Client: The target is the cryptic POLO box 1 domain of Aedes aegypti PLK4: KKRLDIPPLNTARLLPNRHKTKNAILSIRSSGEVVLEFIKFKTRYKENRVVDVCRISSDGLRFVLYHPDGGKGVPIEEEPPDLPPGGADSIFSYENLPEKHWKKYQYAARFVQMVKAK

The starting minibinder is: GLIAQINQIRRDLAGVIAANSPSALDDILALLARNDRVRDDFERRKKNGEISEERAREILKLLEKAQREMKQAFLKRLDEEFFNN

Here is the predicted structure of the unmutated complex.
Amino acid sequence: KKRLDIPPLNTARLLPNRHKTKNAILSIRSSGEVVLEFIKFKTRYKENRVVDVCRISSDGLRFVLYHPDGGKGVPIEEEPPDLPPGGADSIFSYENLPEKHWKKYQYAARFVQMVKAK
Amino acid sequence: GLIAQINQIRRDLAGVIAANSPSALDDILALLARNDRVRDDFERRKKNGEISEERAREILKLLEKAQREMKQAFLKRLDEEFFNN
Repeated sequence: KKRLDIPPLNTARLLPNRHKTKNAILSIRSSGEVVLEFIKFKTRYKENRVVDVCRISSDGLRFVLYHPDGGKGVPIEEEPPDLPPGGADSIFSYENLPEKHWKKYQYAARFVQMVKAK
Repeated sequence: GLIAQINQIRRDLAGVIAANSPSALDDILALLARNDRVRDDFERRKKNGEISEERAREILKLLEKAQREMKQAFLKRLDEEFFNN
């Protein structure tokens, strides 16, 4: 059976950071957690809003996905949106991560590779 | 010298961007690694007193500029690969 073919990412000893691209905000939190905030331009609000959030644990073994305000999105702020009161939309282990989320994990892993450069 | 090596890395980065090959992200990571090696050599020479304080500031500024350029290029390409394909 097909499995994610990259090793788990690891943020041990990396300093907190935050990088904004055209379509996302990529950050490493003080806890070591990697946070991906996916941004869409919302024509109704005439602004970019965070519509999906992925959080990956420092050891790369836990993947959490949620959709701020039910997918309507929230304004971009300095801190990532909190988990909804009802919890995450999906929680997976690295070993059981569905194929549809592999690109998101690979995206985070590539970001971590870049951060490891001095 | 160190400055020439940093400037060559910056020219090589421009080439990677222009080539737009499937290996671009790995190529940029390799350039970042090269810049790190130049930084290690710089720190060694500075510790050994081989570089004036004024020249050390110049070299450090260039190292940081090159790193910023490479990371910016990396993030731009990463975004394109994830969202445009």

Where do they meet?

Consultant: Binder helices 2 and 3 lie against a target helix bearing Y107, R110, F111 and M114. Target strands add H19, A24 and F38, and target loops add T21, N23 and K118. Every structure and binding verdict here is computed, not measured. From here on, residues are the binder's unless marked as the target's.

Client: Take D26→E + D40→R + L75→I. On helix 2, D26 and D40 form salt bridges with target R110 and K118; on helix 3, L75 touches target H19, T21 and M114. Is predicted binding up, down or flat?

Consultant: Flat, so the start remains the incumbent. E26 keeps its bridge, R40 loses contact, and I75 still meets target M114. New hydrogen bonds from K71 to the target backbone may compensate.

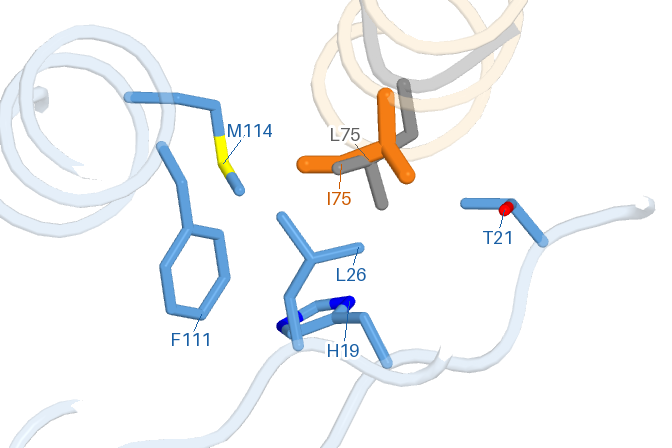
L75→I beside target H19, T21 and M114, with the old side chain gray, the new orange and target residues blue. In every panel, a dashed line is a polar contact in that particular model; the description keeps to bonds found in a majority of the models.

Client: I3, on helix 1, has no lasting contact; D36 and D40 hold target K118; F74 rests on target R110 and M114. Frankly, is I3→K + D36→R + D40→E + F74→Y bad news?

Consultant: No, the prediction is neutral. Y74 adds a hydrogen bond to target R110's backbone, perhaps offsetting lost polar bonds to target K118.

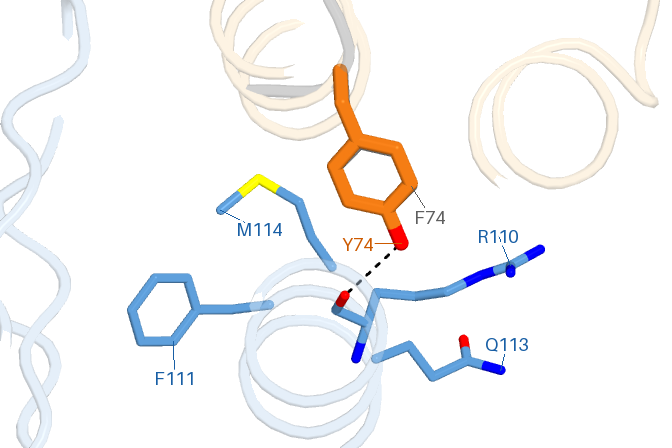
F74→Y beside target R110 and M114.

Client: L75→Q + D79→H replaces the leucine against target M114 and an aspartate hydrogen-bonded to target T21 and N23. Is binding gained or reduced?

Consultant: Reduced, in the prediction. Q75 hydrogen-bonds to target H19, but H79 retains only a bond to target N23. Thinner bonding to that loop, or polarity beside the methionine, could be responsible.

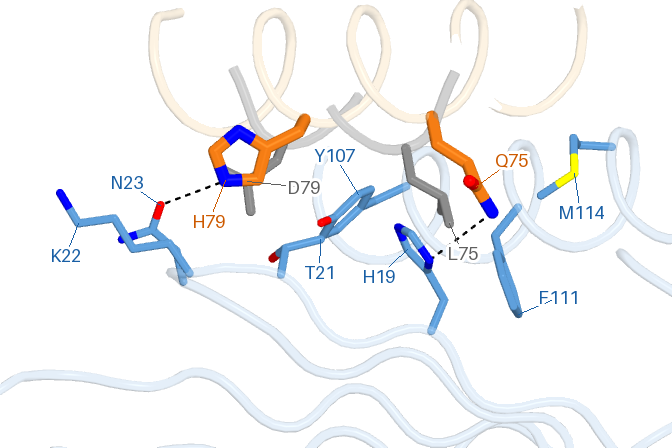
L75→Q + D79→H beside target H19, T21 and N23.

Client: In D36→G + F83→Q, the aspartate bonds to target K118's backbone, and the phenylalanine, ending helix 3, touches target N23, A24 and F38. Up, down or flat?

Consultant: Flat, as modelled. G36 only grazes target K118, and Q83 keeps just target N23. The lost contacts seem dispensable, though new hydrogen bonds from D79 and F82 may cover for them.

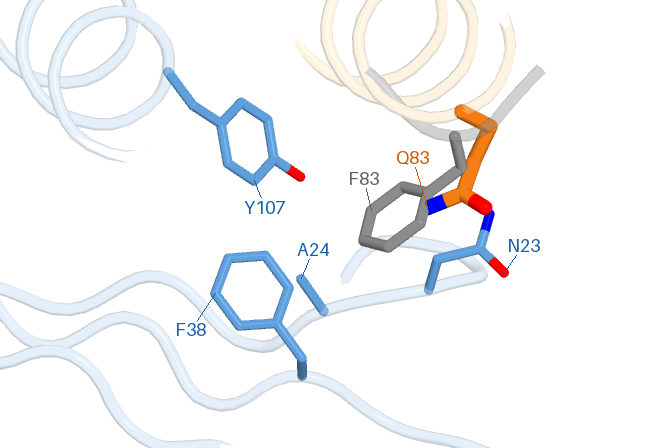
F83→Q beside target N23, A24 and F38.

Client: R10→M + F82→A + F83→Q repeats that last replacement. R10 has no steady partner, while F82 nestles among target F38, K103, K104 and Y107. Bad news?

Consultant: Yes, predicted binding suffers. A82 scarcely reaches the target, and L78 loses target R110 and F111. Since the previous variant tolerates Q83, lost bulk at 82 is the likeliest cause.

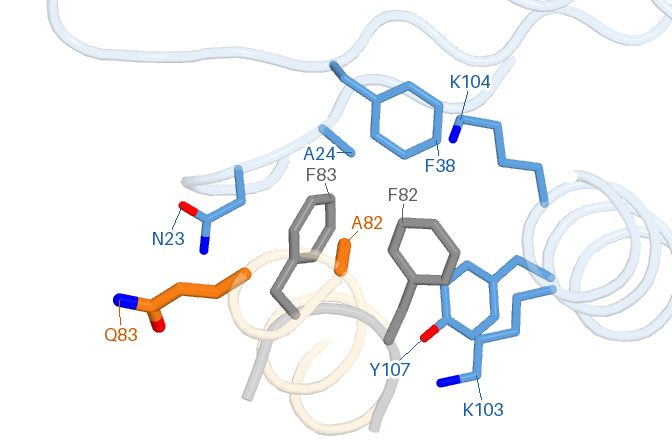
F82→A + F83→Q beside target N23, F38 and Y107.

Client: K71→Q + F74→I + L75→I + D79→T changes helix 3 residues lying against target M114, plus the aspartate holding target T21 and N23. Gained or reduced?

Consultant: Greatly reduced, by prediction. No reliable bound arrangement emerges, so contacts cannot say which replacement is responsible.

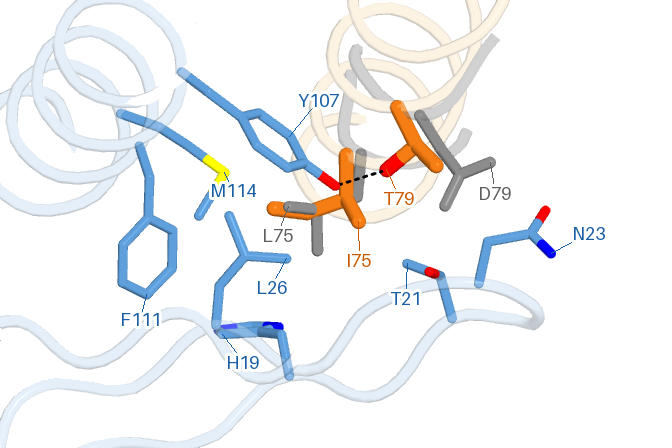
L75→I + D79→T with target T21, N23 and M114.

Client: Consider D36→G + R39→Y + K71→E. D36 bonds to target K118, R39 has no stable contact, and K71 leans on target M114. Which way does binding go?

Consultant: Up, in the prediction, making this the incumbent. E71 keeps target M114 and forms a salt bridge with target K118, while G36 and Y39 make no steady contact. The charge pair plausibly helps, but it isn't tested alone.

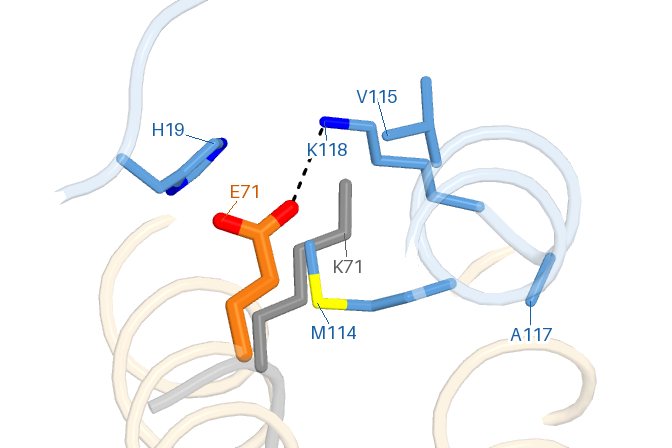
K71→E beside target M114 and K118.

Client: D26 pairs with target R110, F74 covers target R110 and M114, and R44 and K76 lack partners. Is D26→E + R44→K + F74→Y + K76→E bad news?

Consultant: No, expected binding holds level. E26 loses the bridge to target R110, but E81 forms one and Y74 bonds to that arginine's backbone, possibly an even trade.

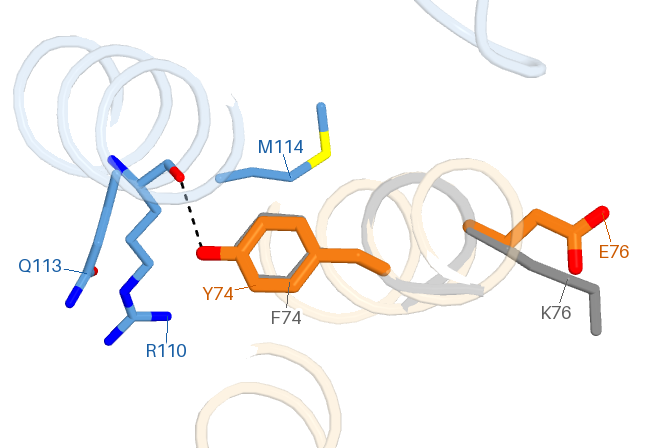
F74→Y + K76→E with target R110 and M114.

Client: Next is Q67→W + F74→W + L75→H + D79→H. In order, the old residues touch target K118, R110 and M114, H19 and M114, and T21 and N23. Gained or reduced?

Consultant: Sharply reduced, as computed. W67 loses contact, W74 keeps its partners, H75 bonds to target H19 but leaves target M114, and H79 holds the loop less fully. This echoes the earlier loss with 75 and 79 replaced, though the tryptophans may contribute.

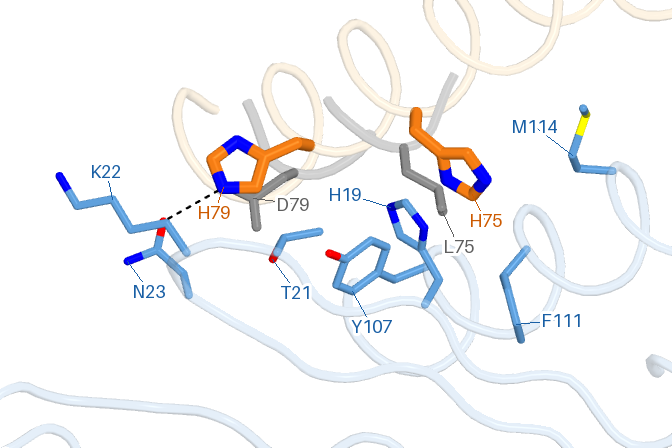
L75→H + D79→H beside target H19, N23 and M114.

Client: And D26→W + L75→V + E81→W + F82→W? D26 bridges to target R110, L75 meets target H19 and M114, E81 is free, and F82's partners include target F38 and Y107. Up, down or flat?

Consultant: Far down, in the prediction. Both helix 3 tryptophans reach target Y107 and V75 stays packed, but the bridge disappears, as does L25's contact with target R110. The bulky rings may unsettle the fit.

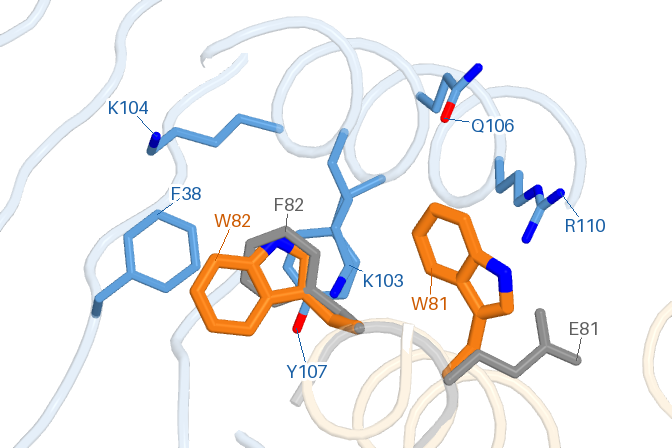
E81→W + F82→W beside target K103, Y107 and R110.

Client: Q67 touches target K118, L78 meets target Y107, R110 and F111, and F82 sits as before. Honestly, is Q67→S + L78→I + F82→I bad news?

Consultant: No, it's predicted to be neutral. S67 skims target K118, I78 shifts to target L26, and I82 retains target F38 and Y107. Isoleucine apparently supplies enough nonpolar surface.

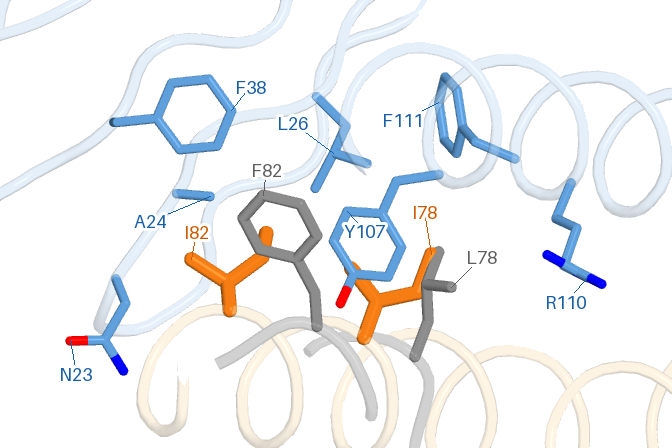
L78→I + F82→I beside target L26, F38 and Y107.

Client: In A14→E + A24→Q + L78→A + F83→K, neither alanine has a steady contact, L78 lies on the target helix, and F83 meets target N23 and F38. Gained or reduced?

Consultant: Neither; modelled binding is about unchanged. A78 keeps only target Y107, and K83 brushes target N23, suggesting that neither large hydrophobic residue is essential.

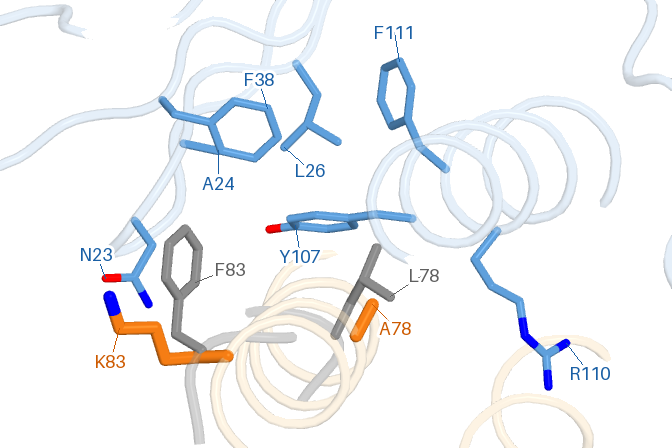
L78→A + F83→K beside target N23, F38 and Y107.

Client: Q67→S + F83→G trims residues touching target K118 and target N23 and F38, respectively. Up, down or flat?

Consultant: Slightly up, by prediction, and it becomes the incumbent. Both new residues make only glancing contact. E71 gains a hydrogen bond to target H19, D79 gains one to target Y107, and L75 reaches target F111, so the helix may settle a little better.

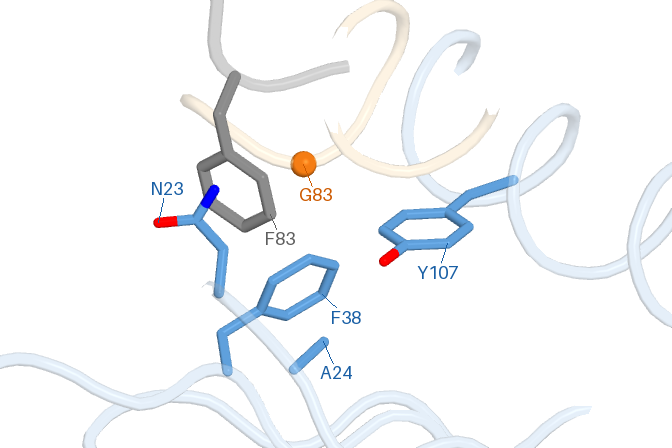
F83→G beside target N23, F38 and Y107.

Client: G36 and K61 lack steady contacts, E81 grazes target K103, and F82 now meets target K103, Q106 and Y107. Is G36→D + K61→A + E81→D + F82→I bad news?

Consultant: Yes, expected binding suffers. D36 finds no partner, D81's backbone bonds to target Y107, and I82 touches target N23, A24, F38 and Y107. L25 and L78 lose target R110, which may matter, but the contacts give no clear explanation.

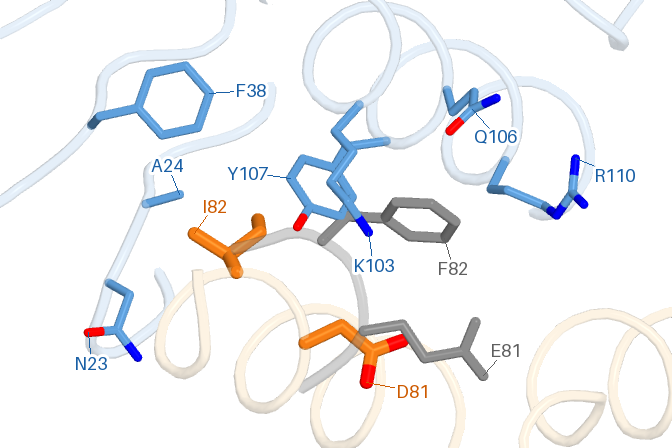
E81→D + F82→I beside target F38, K103 and Y107.

Client: Take G36→D + E71→K + L78→I + F82→I. G36 is free, E71 engages target H19, M114 and K118, and L78 and F82 both touch target Y107 and its neighbors. Gained or reduced?

Consultant: Gained, as predicted, giving a new incumbent. D36 and K71 bond to the backbones of target K118 and A117. I78 touches target Y107, I82 sits as in the previous variant, and helix 2's leucines pack more widely. Positions 36 and 71 revert to their starting residues, so their value probably depends on the surrounding replacements.

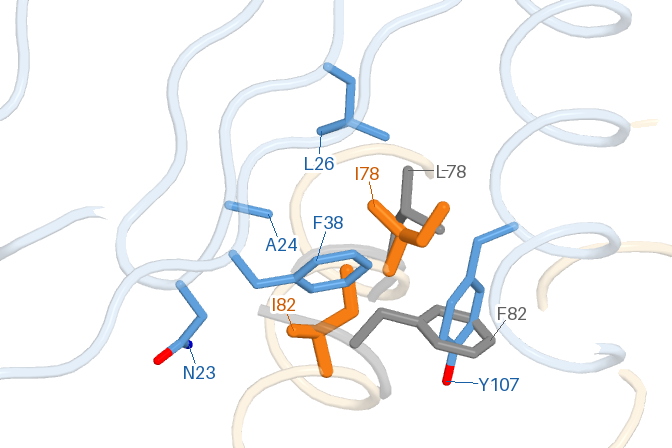
L78→I + F82→I beside target A24, F38 and Y107, with the old binder laid onto the new pose.

Client: Which design is best overall?

Consultant: That one, with far better predicted binding than the start and a confidently modelled interface. It carries R39→Y + Q67→S + L78→I + F82→I + F83→G: GLIAQINQIRRDLAGVIAANSPSALDDILALLARNDRVYDDFERRKKNGEISEERAREILKLLEKASREMKQAFLKRIDEEIGNN

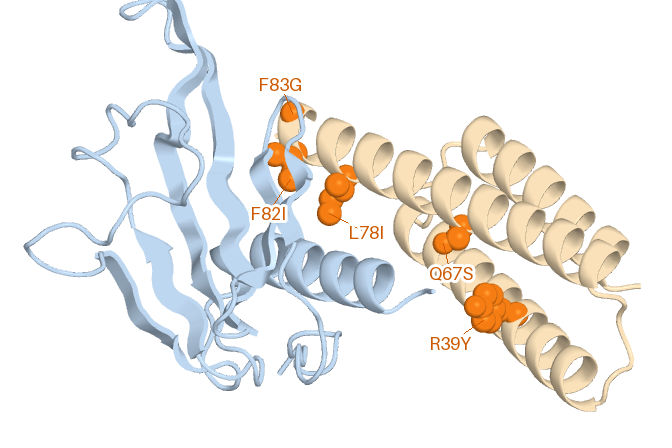
The final complex, with the target pale blue, the binder pale orange and side chains differing from the start as orange spheres.

Client: What does this target want from a binder?

Consultant: The predictions favor a hydrophobic face over the target helix, built from L25, L29, L32, an aromatic residue at 74 and leucine at 75. Around it, they favor D79 hydrogen-bonding to target T21 and N23, and an acid near target R110. D36, D40 and K71 hold target A117 and K118, though other arrangements serve there. Position 82 suits isoleucine or phenylalanine against target Y107, while 67, 78 and 83 can be small.

They disfavor alanine at 82, several added tryptophans at once, and replacing L75 and D79 together. Each warning rests on combined replacements, so individual blame remains an inference.